# Shaping a nanobody against a Leptospira nucleotidyltransferase domain protein

A tryptophan, with its broad ring and hydrogen-bonding nitrogen, sits beside a phenylalanine in a helix of the target, a nucleotidyltransferase domain protein from Leptospira. The binder facing it is a nanobody, whose framework carries three loops, CDR1 to CDR3. Every structure and outcome here comes from a model's prediction rather than from an experiment.

Target sequence: MSVIVFPKRDPFGGMSREELMEKIRFSIRDKAIQAYLFGSIARNEEHAYSDVDLILILNTKVPFLNRPELFPELLALPVELNLFVYTPQEWEKVRNQSKYPGFWKSVFEDMIPLIKNLS

Starting binder: QVQLQESGGGLVQAGGSLRLSCAASGSIFFGVQDDWDRQAPGKQRELVATIMFPRFIDYADSVKGRFTISRDNAKNTVYLQMNSLKPEDTAVYYCNALIFTADDELGDYWGQGTQVTVSS

Computed backbone of the complex, before any changes:
């Protein structure tokens, strides 16, 4: 089966990497305890069809499937998002999977924190 | 409580096909991620395929183009279609899932494994 090749596109939605990261940080400010970028963009291996892969951690009682609605500015960005929203307790369970070879181990090896804690 | 049960393993000749199933039962609200891992004798367990909400699918390089992961949400069942099987695919195949239970608790669950044996 052949791959249909579309015209080259920009995974950063016409922004620089830094501009995109700043808009993401603004969109999650005061809502997320922590955020991580992962995947090809975090590894600087992005291509035209790369998604922006984000993990957001926050305390919430909102059901899992409704959590992206807490970030309307983020959803409005002109990029392809894969958004994974967990509570700290849920994140602990995800972190336990990073002990095995597989998806989460590679995520934990490559992920980049987006919320900088200044001491 | 959630239980995962694999089925569909067996003995098959090289070049053949098998379809593995992993059925989740119990107090399930939503499956976030399903993996198929495998472990051959004397080797470490390795990821074979993953499917994750909303649309992420990935495969180990050794199985790309031959294996397909899919999910039937209504049945809480994930499948691994294995085509063009090779002797090096011989292993115990395990399913693993991250599942929100009906009380909105996220859990990490494992099946017991199913043997796949590919003869030359």

Numbering runs sequentially along each chain, not by an antibody scheme. All mutations are in the binder, and each design is made from and compared with the current lead, initially the starting binder.

## Gln33Glu and Phe53Leu

What would you expect from applying Gln33Glu and Phe53Leu? Expect weaker binding, likely.

In the current lead, Gln33 in CDR1 lies against the target's Trp104 and hydrogen-bonds to it, while Phe53 in CDR2 meets the target's Phe64 and Leu65. The new design cannot be placed reliably. A charge beside the tryptophan or a smaller hydrophobic side chain could be responsible.

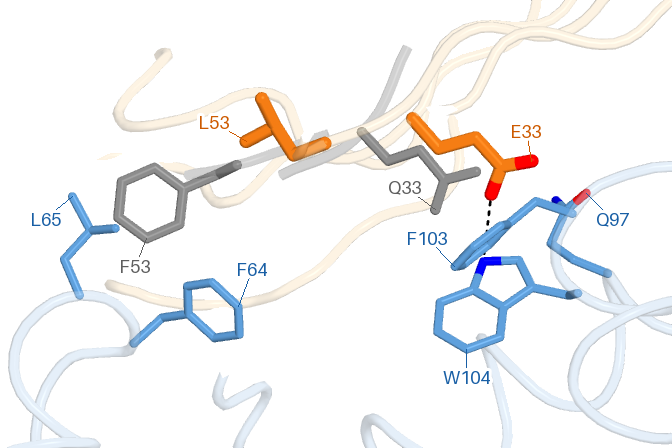
Gln33Glu and Phe53Leu are shown with old side chains gray, new ones orange, and target residues, including Phe64, Leu65 and Trp104, blue. The close-ups each come from a single predicted structure, whose polar contacts are dashed; the description keeps to bonds found in a majority of the models.

## Val32Thr, Phe100Tyr and Leu106Val

How do Val32Thr, Phe100Tyr and Leu106Val affect the favorability of binding? It is predicted to go down.

The binder's Val32 (CDR1) and Phe100 (CDR3) rest on the target's Phe64, and its Leu106 (CDR3) meets the target's Glu90 and Lys93. No dependable complex emerges after mutation. Hydroxyl groups may suit the hydrophobic surroundings of that target ring poorly.

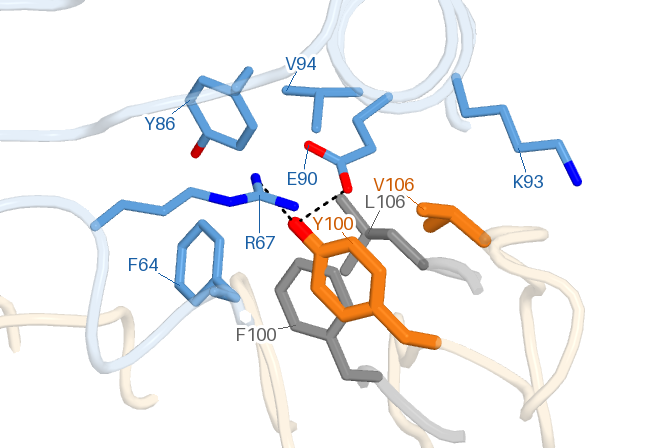
Phe100Tyr and Leu106Val appear with the target's Phe64, Tyr86, Glu90 and Lys93.

## Phe53Glu, Asn96Ser and Leu98Met

Will the target be bound less tightly after Phe53Glu, Asn96Ser and Leu98Met? Yes, less tightly, the model predicts.

In CDR3, Leu98 lies against the target's Gln97 and Trp104, and Asn96 only grazes that glutamine. The new arrangement is uncertain, but putting a carboxylate where a ring met the target's Phe64 and Leu65 is a plausible cost.

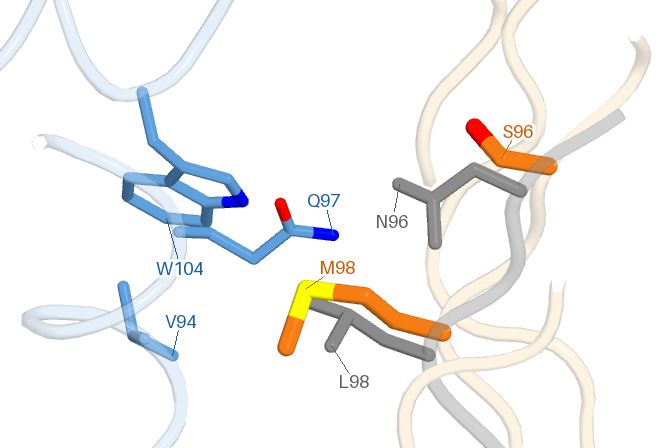
Leu98Met and Asn96Ser appear with the target's Val94, Gln97 and Trp104.

## Met52Leu and Asp108Gly

Do Met52Leu and Asp108Gly leave the target bound more firmly than the current lead does? Yes, far more firmly in the prediction, and this design becomes the current lead.

Leu52 in CDR2 keeps methionine's contacts with the target's Phe84, Phe103 and Trp104. Gly108 in CDR3 gives up a hydrogen bond to the target's Gln97, against which the binder's Trp110 now settles. The binder's Asp35 gains a hydrogen bond to the backbone of the target's Phe103, and its Phe56 reaches the target's Asp53. A less flexible side chain and the removal of a charged one may improve the fit, though their effects cannot be separated.

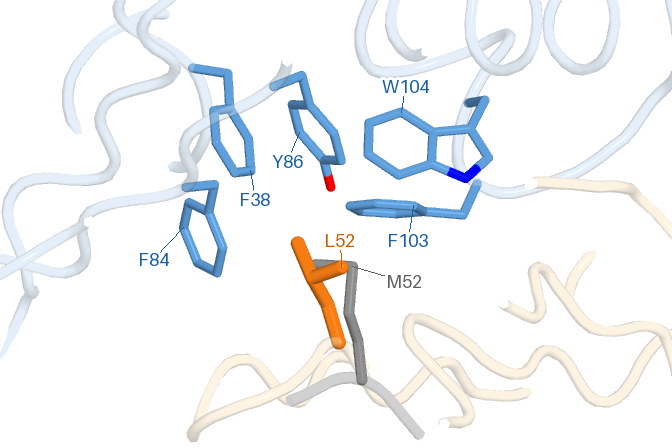
Met52Leu appears with the target's Phe84, Phe103 and Trp104.

## Gln33Leu and Phe56Tyr

What should you expect of Gln33Leu with Phe56Tyr? Expect weaker binding, probably.

The binder's Leu33 still touches the target's Phe103 and Trp104, but its side chain cannot hydrogen-bond to the tryptophan, and the binder's Leu52 loses touch with that ring. Tyr56 in CDR2 keeps the same target neighbors, Phe38, Asp53 and Phe103. The missing hydrogen bond is one reasonable suspect.

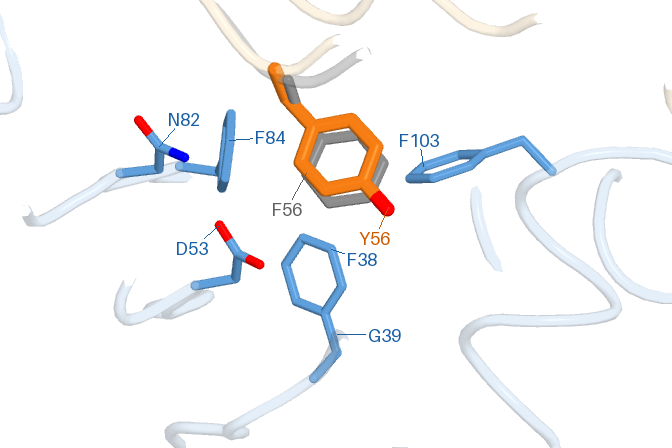
Phe56Tyr appears with the target's Phe38, Asp53 and Phe103.

## Val32Gly and Phe56Ser

What happens to the favorability of binding with Val32Gly and Phe56Ser? The computed favorability falls.

The binder's Gly32 hardly reaches the target's Phe64, and its Ser56 trades the ring's packing for a hydrogen bond to the target's Asn82. The binder's Phe30 also leaves the target's Phe64 and Leu65. New hydrogen bonds to the target's Tyr86 and Gln97 apparently do not repay the lost hydrophobic contact.

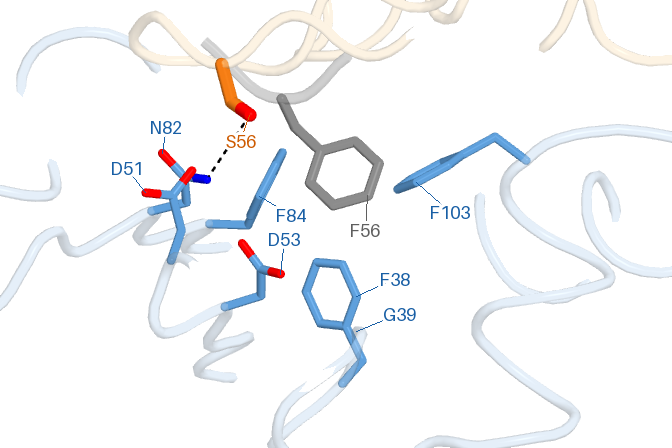
Phe56Ser appears with the target's Phe38, Asp53, Asn82 and Phe103.

## Arg55Gly and Thr101Asp

Is the target held less tightly after Arg55Gly and Thr101Asp? Yes, a looser hold is predicted.

Arg55 in CDR2 forms salt bridges with the target's Asp51 and Glu80 and hydrogen-bonds to the target's Asn82 and Leu81 backbone. Glycine keeps none of this, and the binder's Asp35 also loses its hydrogen bond, which together may explain the decline. Position 101 in CDR3 has no lasting contact either way.

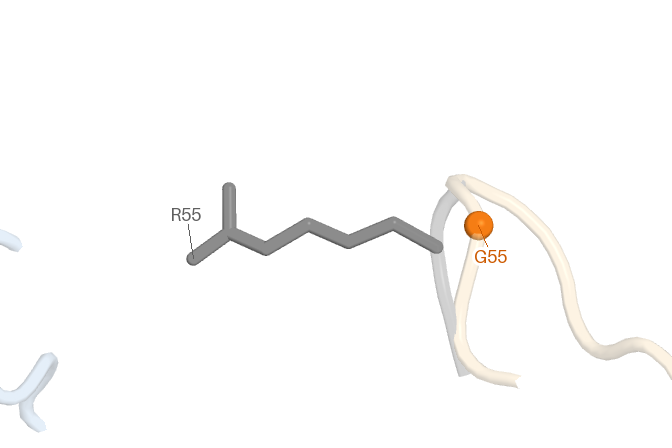
Arg55Gly is shown with the old binder laid onto the new pose and no target residue near enough to draw.

## Gln33Glu and Asp35Asn

Would Gln33Glu and Asp35Asn give a firmer grip than the current lead has? No, the predicted grip is far weaker.

The binder's Glu33 still hydrogen-bonds to the target's Trp104 but no longer nestles against it or the adjacent Phe103. Asn35 in CDR1 loses aspartate's bond to the target backbone, and the binder shifts, pulling its Leu98 off the tryptophan. Both mutations nearly preserve shape, suggesting that the placement of charge matters here.

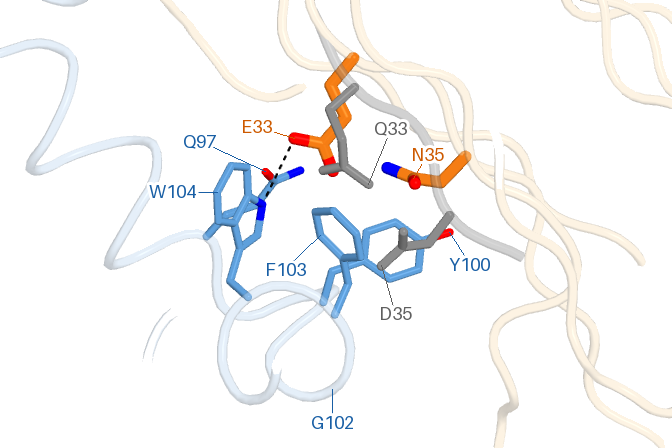
Gln33Glu and Asp35Asn appear with the target's Tyr100, Phe103 and Trp104.

## Val32Leu and Phe56His

What would you expect if Val32Leu and Phe56His were introduced? Weaker binding is expected.

The binder's Leu32 stays on the target's Phe64, but its His56 retains only the target's Phe103, losing Phe38 and Asp53. The binder moves, breaking its Asp35 hydrogen bond and its Arg55 salt bridge to the target's Asp51. Either mutation could drive the shift.

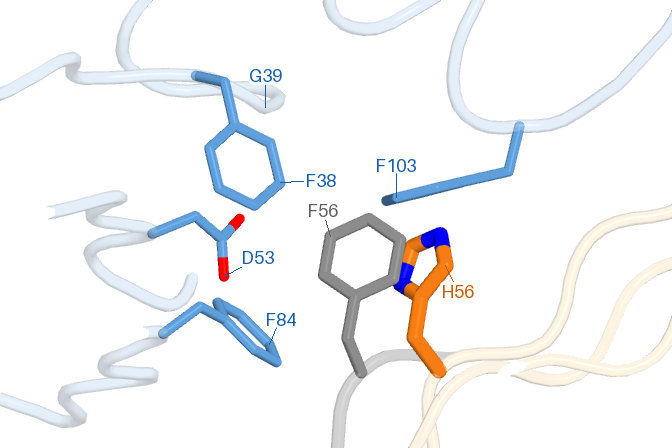
Phe56His appears with the target's Phe38, Asp53 and Phe103.

## Phe53Thr and Phe56Asn

How does the favorability of binding respond to Phe53Thr and Phe56Asn? It drops sharply in the model.

These CDR2 rings cover the target's Leu65, Phe38, Asp53 and Phe103. With small polar residues replacing both, no trustworthy placement is found, perhaps because too much packing surface disappears at once.

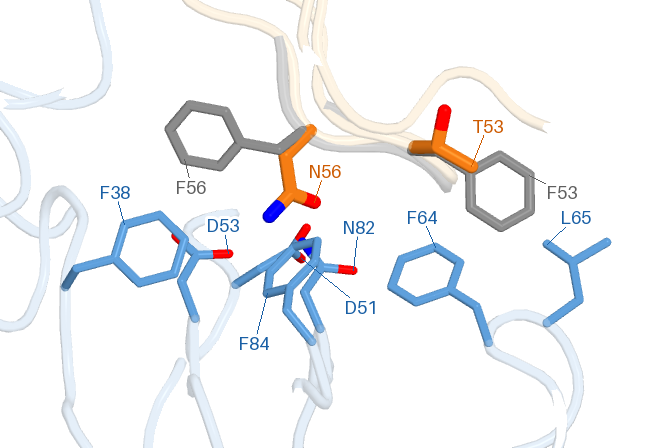
Phe56Asn and Phe53Thr are laid onto the earlier design's pose, with the target's Phe38, Asp53, Phe64 and Leu65.

## Arg55Gln and Asp58Pro

Will binding be looser after Arg55Gln and Asp58Pro? Yes, it is predicted to loosen.

The binder's neutral Gln55 keeps none of arginine's contacts, including the salt bridges to the target's Asp51 and Glu80. Position 58 has no stable contact before or after, although proline might strain CDR2. A new contact between the binder's Arg45 and the target's Pro101 seems not to compensate.

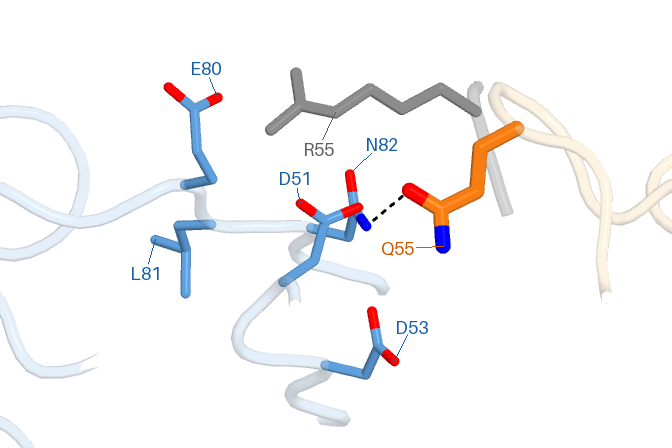
Arg55Gln appears with the target's Asp51, Glu80, Leu81 and Asn82.

## Phe30Tyr and Asp35Leu

Is the target bound more firmly with Phe30Tyr and Asp35Leu? No, far less firmly, by prediction.

The resulting complex is too uncertain to read. Tyr30 in CDR1 adds a hydroxyl where phenylalanine met the target's Phe64 and Leu65, and the binder's Leu35 side chain cannot hydrogen-bond to the target's Phe103 backbone. Either could be costly.

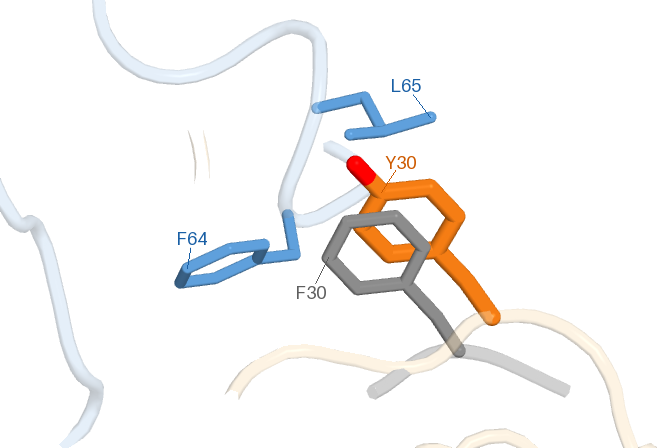
Phe30Tyr appears with the target's Phe64 and Leu65.

## Gln33Asn, Pro54Phe and Phe56Arg

What would you expect from Gln33Asn, Pro54Phe and Phe56Arg together? Expect stronger binding, probably; this design becomes the current lead.

The binder's shorter Asn33 preserves the hydrogen bond to the target's Trp104. In CDR2, Phe54 covers the target's Asn82 as well as the Phe84 that proline touched, and Arg56 exchanges ring packing for a salt bridge with the target's Asp53. The binder's Val32 and Phe53 also reach the target's Phe84, and its Asn96 hydrogen-bonds to the target's Gln97. These gains appear to outweigh the losses, which include the salt bridges of the binder's Arg55.

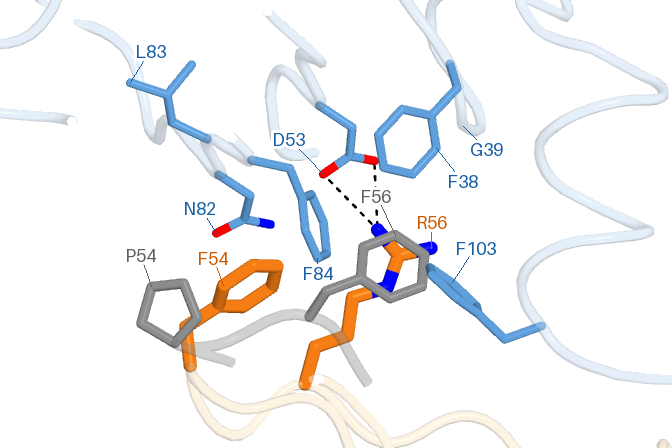
Phe56Arg and Pro54Phe appear with the target's Asp53, Asn82 and Phe84.

## Phe29Ala and Phe30Leu

How is the favorability of binding affected by Phe29Ala and Phe30Leu? It is computed to rise, and both mutations join the current lead.

In CDR1, position 29 has no persistent target contact in either form, and Leu30 meets the target's Phe64 and Leu65 as phenylalanine did. The contacts do not explain the gain.

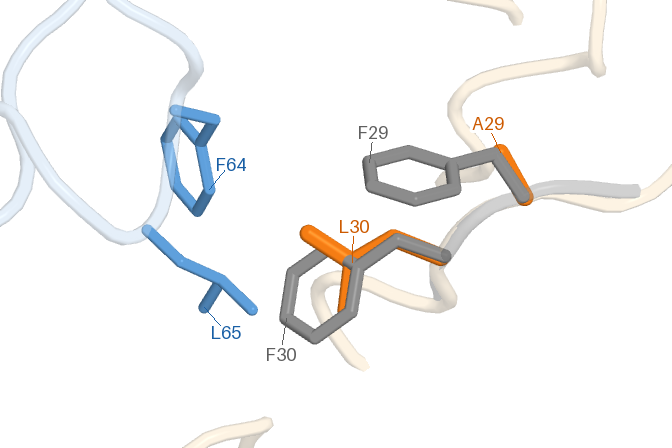
Phe30Leu and Phe29Ala appear with the target's Phe64 and Leu65.

## Leu30Gln and Ala97Phe

Will the target be bound less tightly after Leu30Gln and Ala97Phe? No, about equally tightly in the model, and the current lead stays.

The binder's Gln30 keeps the target's Leu65 but loses Phe64, and its Asn33 loses some packing against the target's Trp104. Position 97 in CDR3 only brushes the target's Gln97 with either side chain. Why the losses cost so little is unclear.

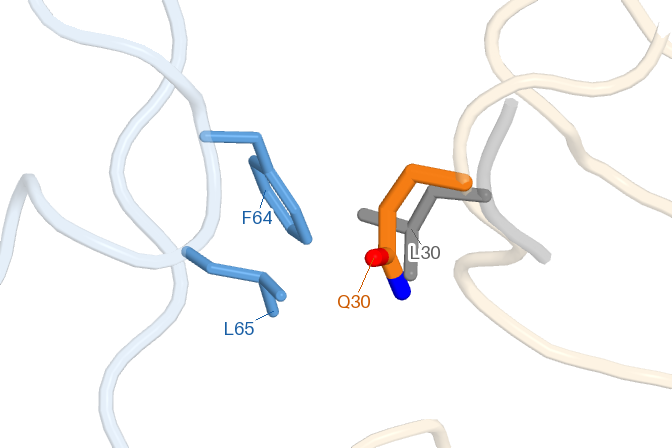
Leu30Gln appears with the target's Phe64 and Leu65.

## Gly31Ala, Arg55Gly and Asp58Glu

Do Gly31Ala, Arg55Gly and Asp58Glu give a firmer hold on the target? Yes, a firmer one is predicted, making this design the current lead.

Binder positions 31 and 55 have no lasting contact before or after, and position 58 just skims the target's Phe103. The binder's Arg55 has already lost its salt bridges, which may be why glycine is now tolerated. The contacts leave the gain unexplained, as the binder's Leu52 even loses touch with the target's Phe84.

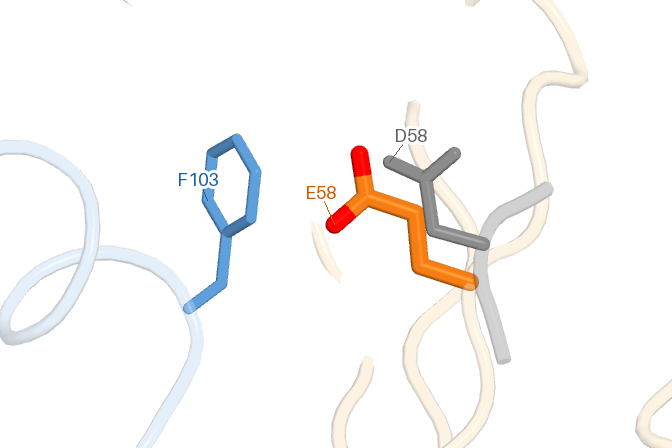
Asp58Glu appears with the target's Phe103.

## Leu30Gly, Phe54Asn and Gly108Ser

What should you expect of Leu30Gly, Phe54Asn and Gly108Ser? Expect weaker binding, likely.

The binder's Gly30 leaves the target's Phe64 and Leu65, and its Asn54 gives up the target's Phe84 while hydrogen-bonding to Asn82. The binder's Ser108 hydrogen-bonds to the target's Gln97, and its Glu105 pairs with the target's Lys93. These polar gains seem too small to replace the hydrophobic packing.

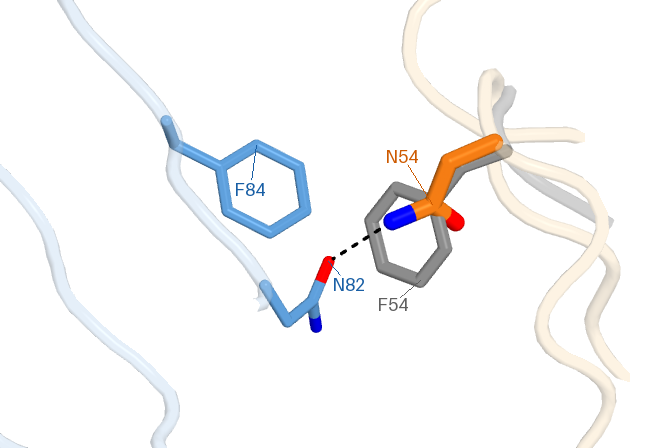
Phe54Asn appears with the target's Asn82 and Phe84.

## What this target wants

The best design carries Phe29Ala, Phe30Leu, Gly31Ala, Gln33Asn, Met52Leu, Pro54Phe, Arg55Gly, Phe56Arg, Asp58Glu and Asp108Gly. It is predicted to bind far better than the starting binder, with a confidently modelled interface.

Final sequence: QVQLQESGGGLVQAGGSLRLSCAASGSIALAVNDDWDRQAPGKQRELVATILFFGRIEYADSVKGRFTISRDNAKNTVYLQMNSLKPEDTAVYYCNALIFTADDELGGYWGQGTQVTVSS

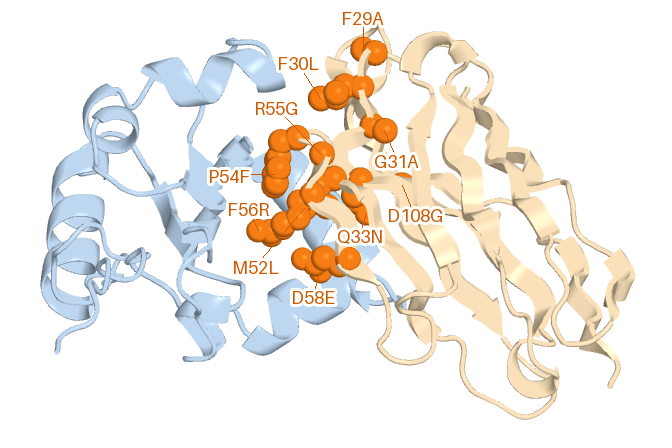
The final complex shows the target in pale blue, the binder in pale orange, and side chains that differ from the start as orange spheres.

The predictions favor hydrophobic side chains at binder positions 30, 32, 53, 54 and 100, covering the target's Phe64, Leu65 and Phe84, although glutamine appears tolerable at 30. Binder leucines at 52 and 98 meet the target's Phe103 and Trp104, and its Leu106 lies along the target's Tyr86, Glu90 and Lys93.

Among polar contacts, they favor a neutral amide at binder position 33 for the target's Trp104, aspartate at 35 for the target's Phe103 backbone, and a CDR2 arginine, finally at 56, for the target's Asp51 and Asp53. Glycine at binder position 108 accompanies contacts from its Asn96 and Trp110 to the target's Gln97.

They disfavor glutamate at binder position 33, replacing aspartate at 35, removing an arginine that is making salt bridges, and exchanging CDR2 rings for small polar residues. Because every design combines mutations, each preference remains an inference.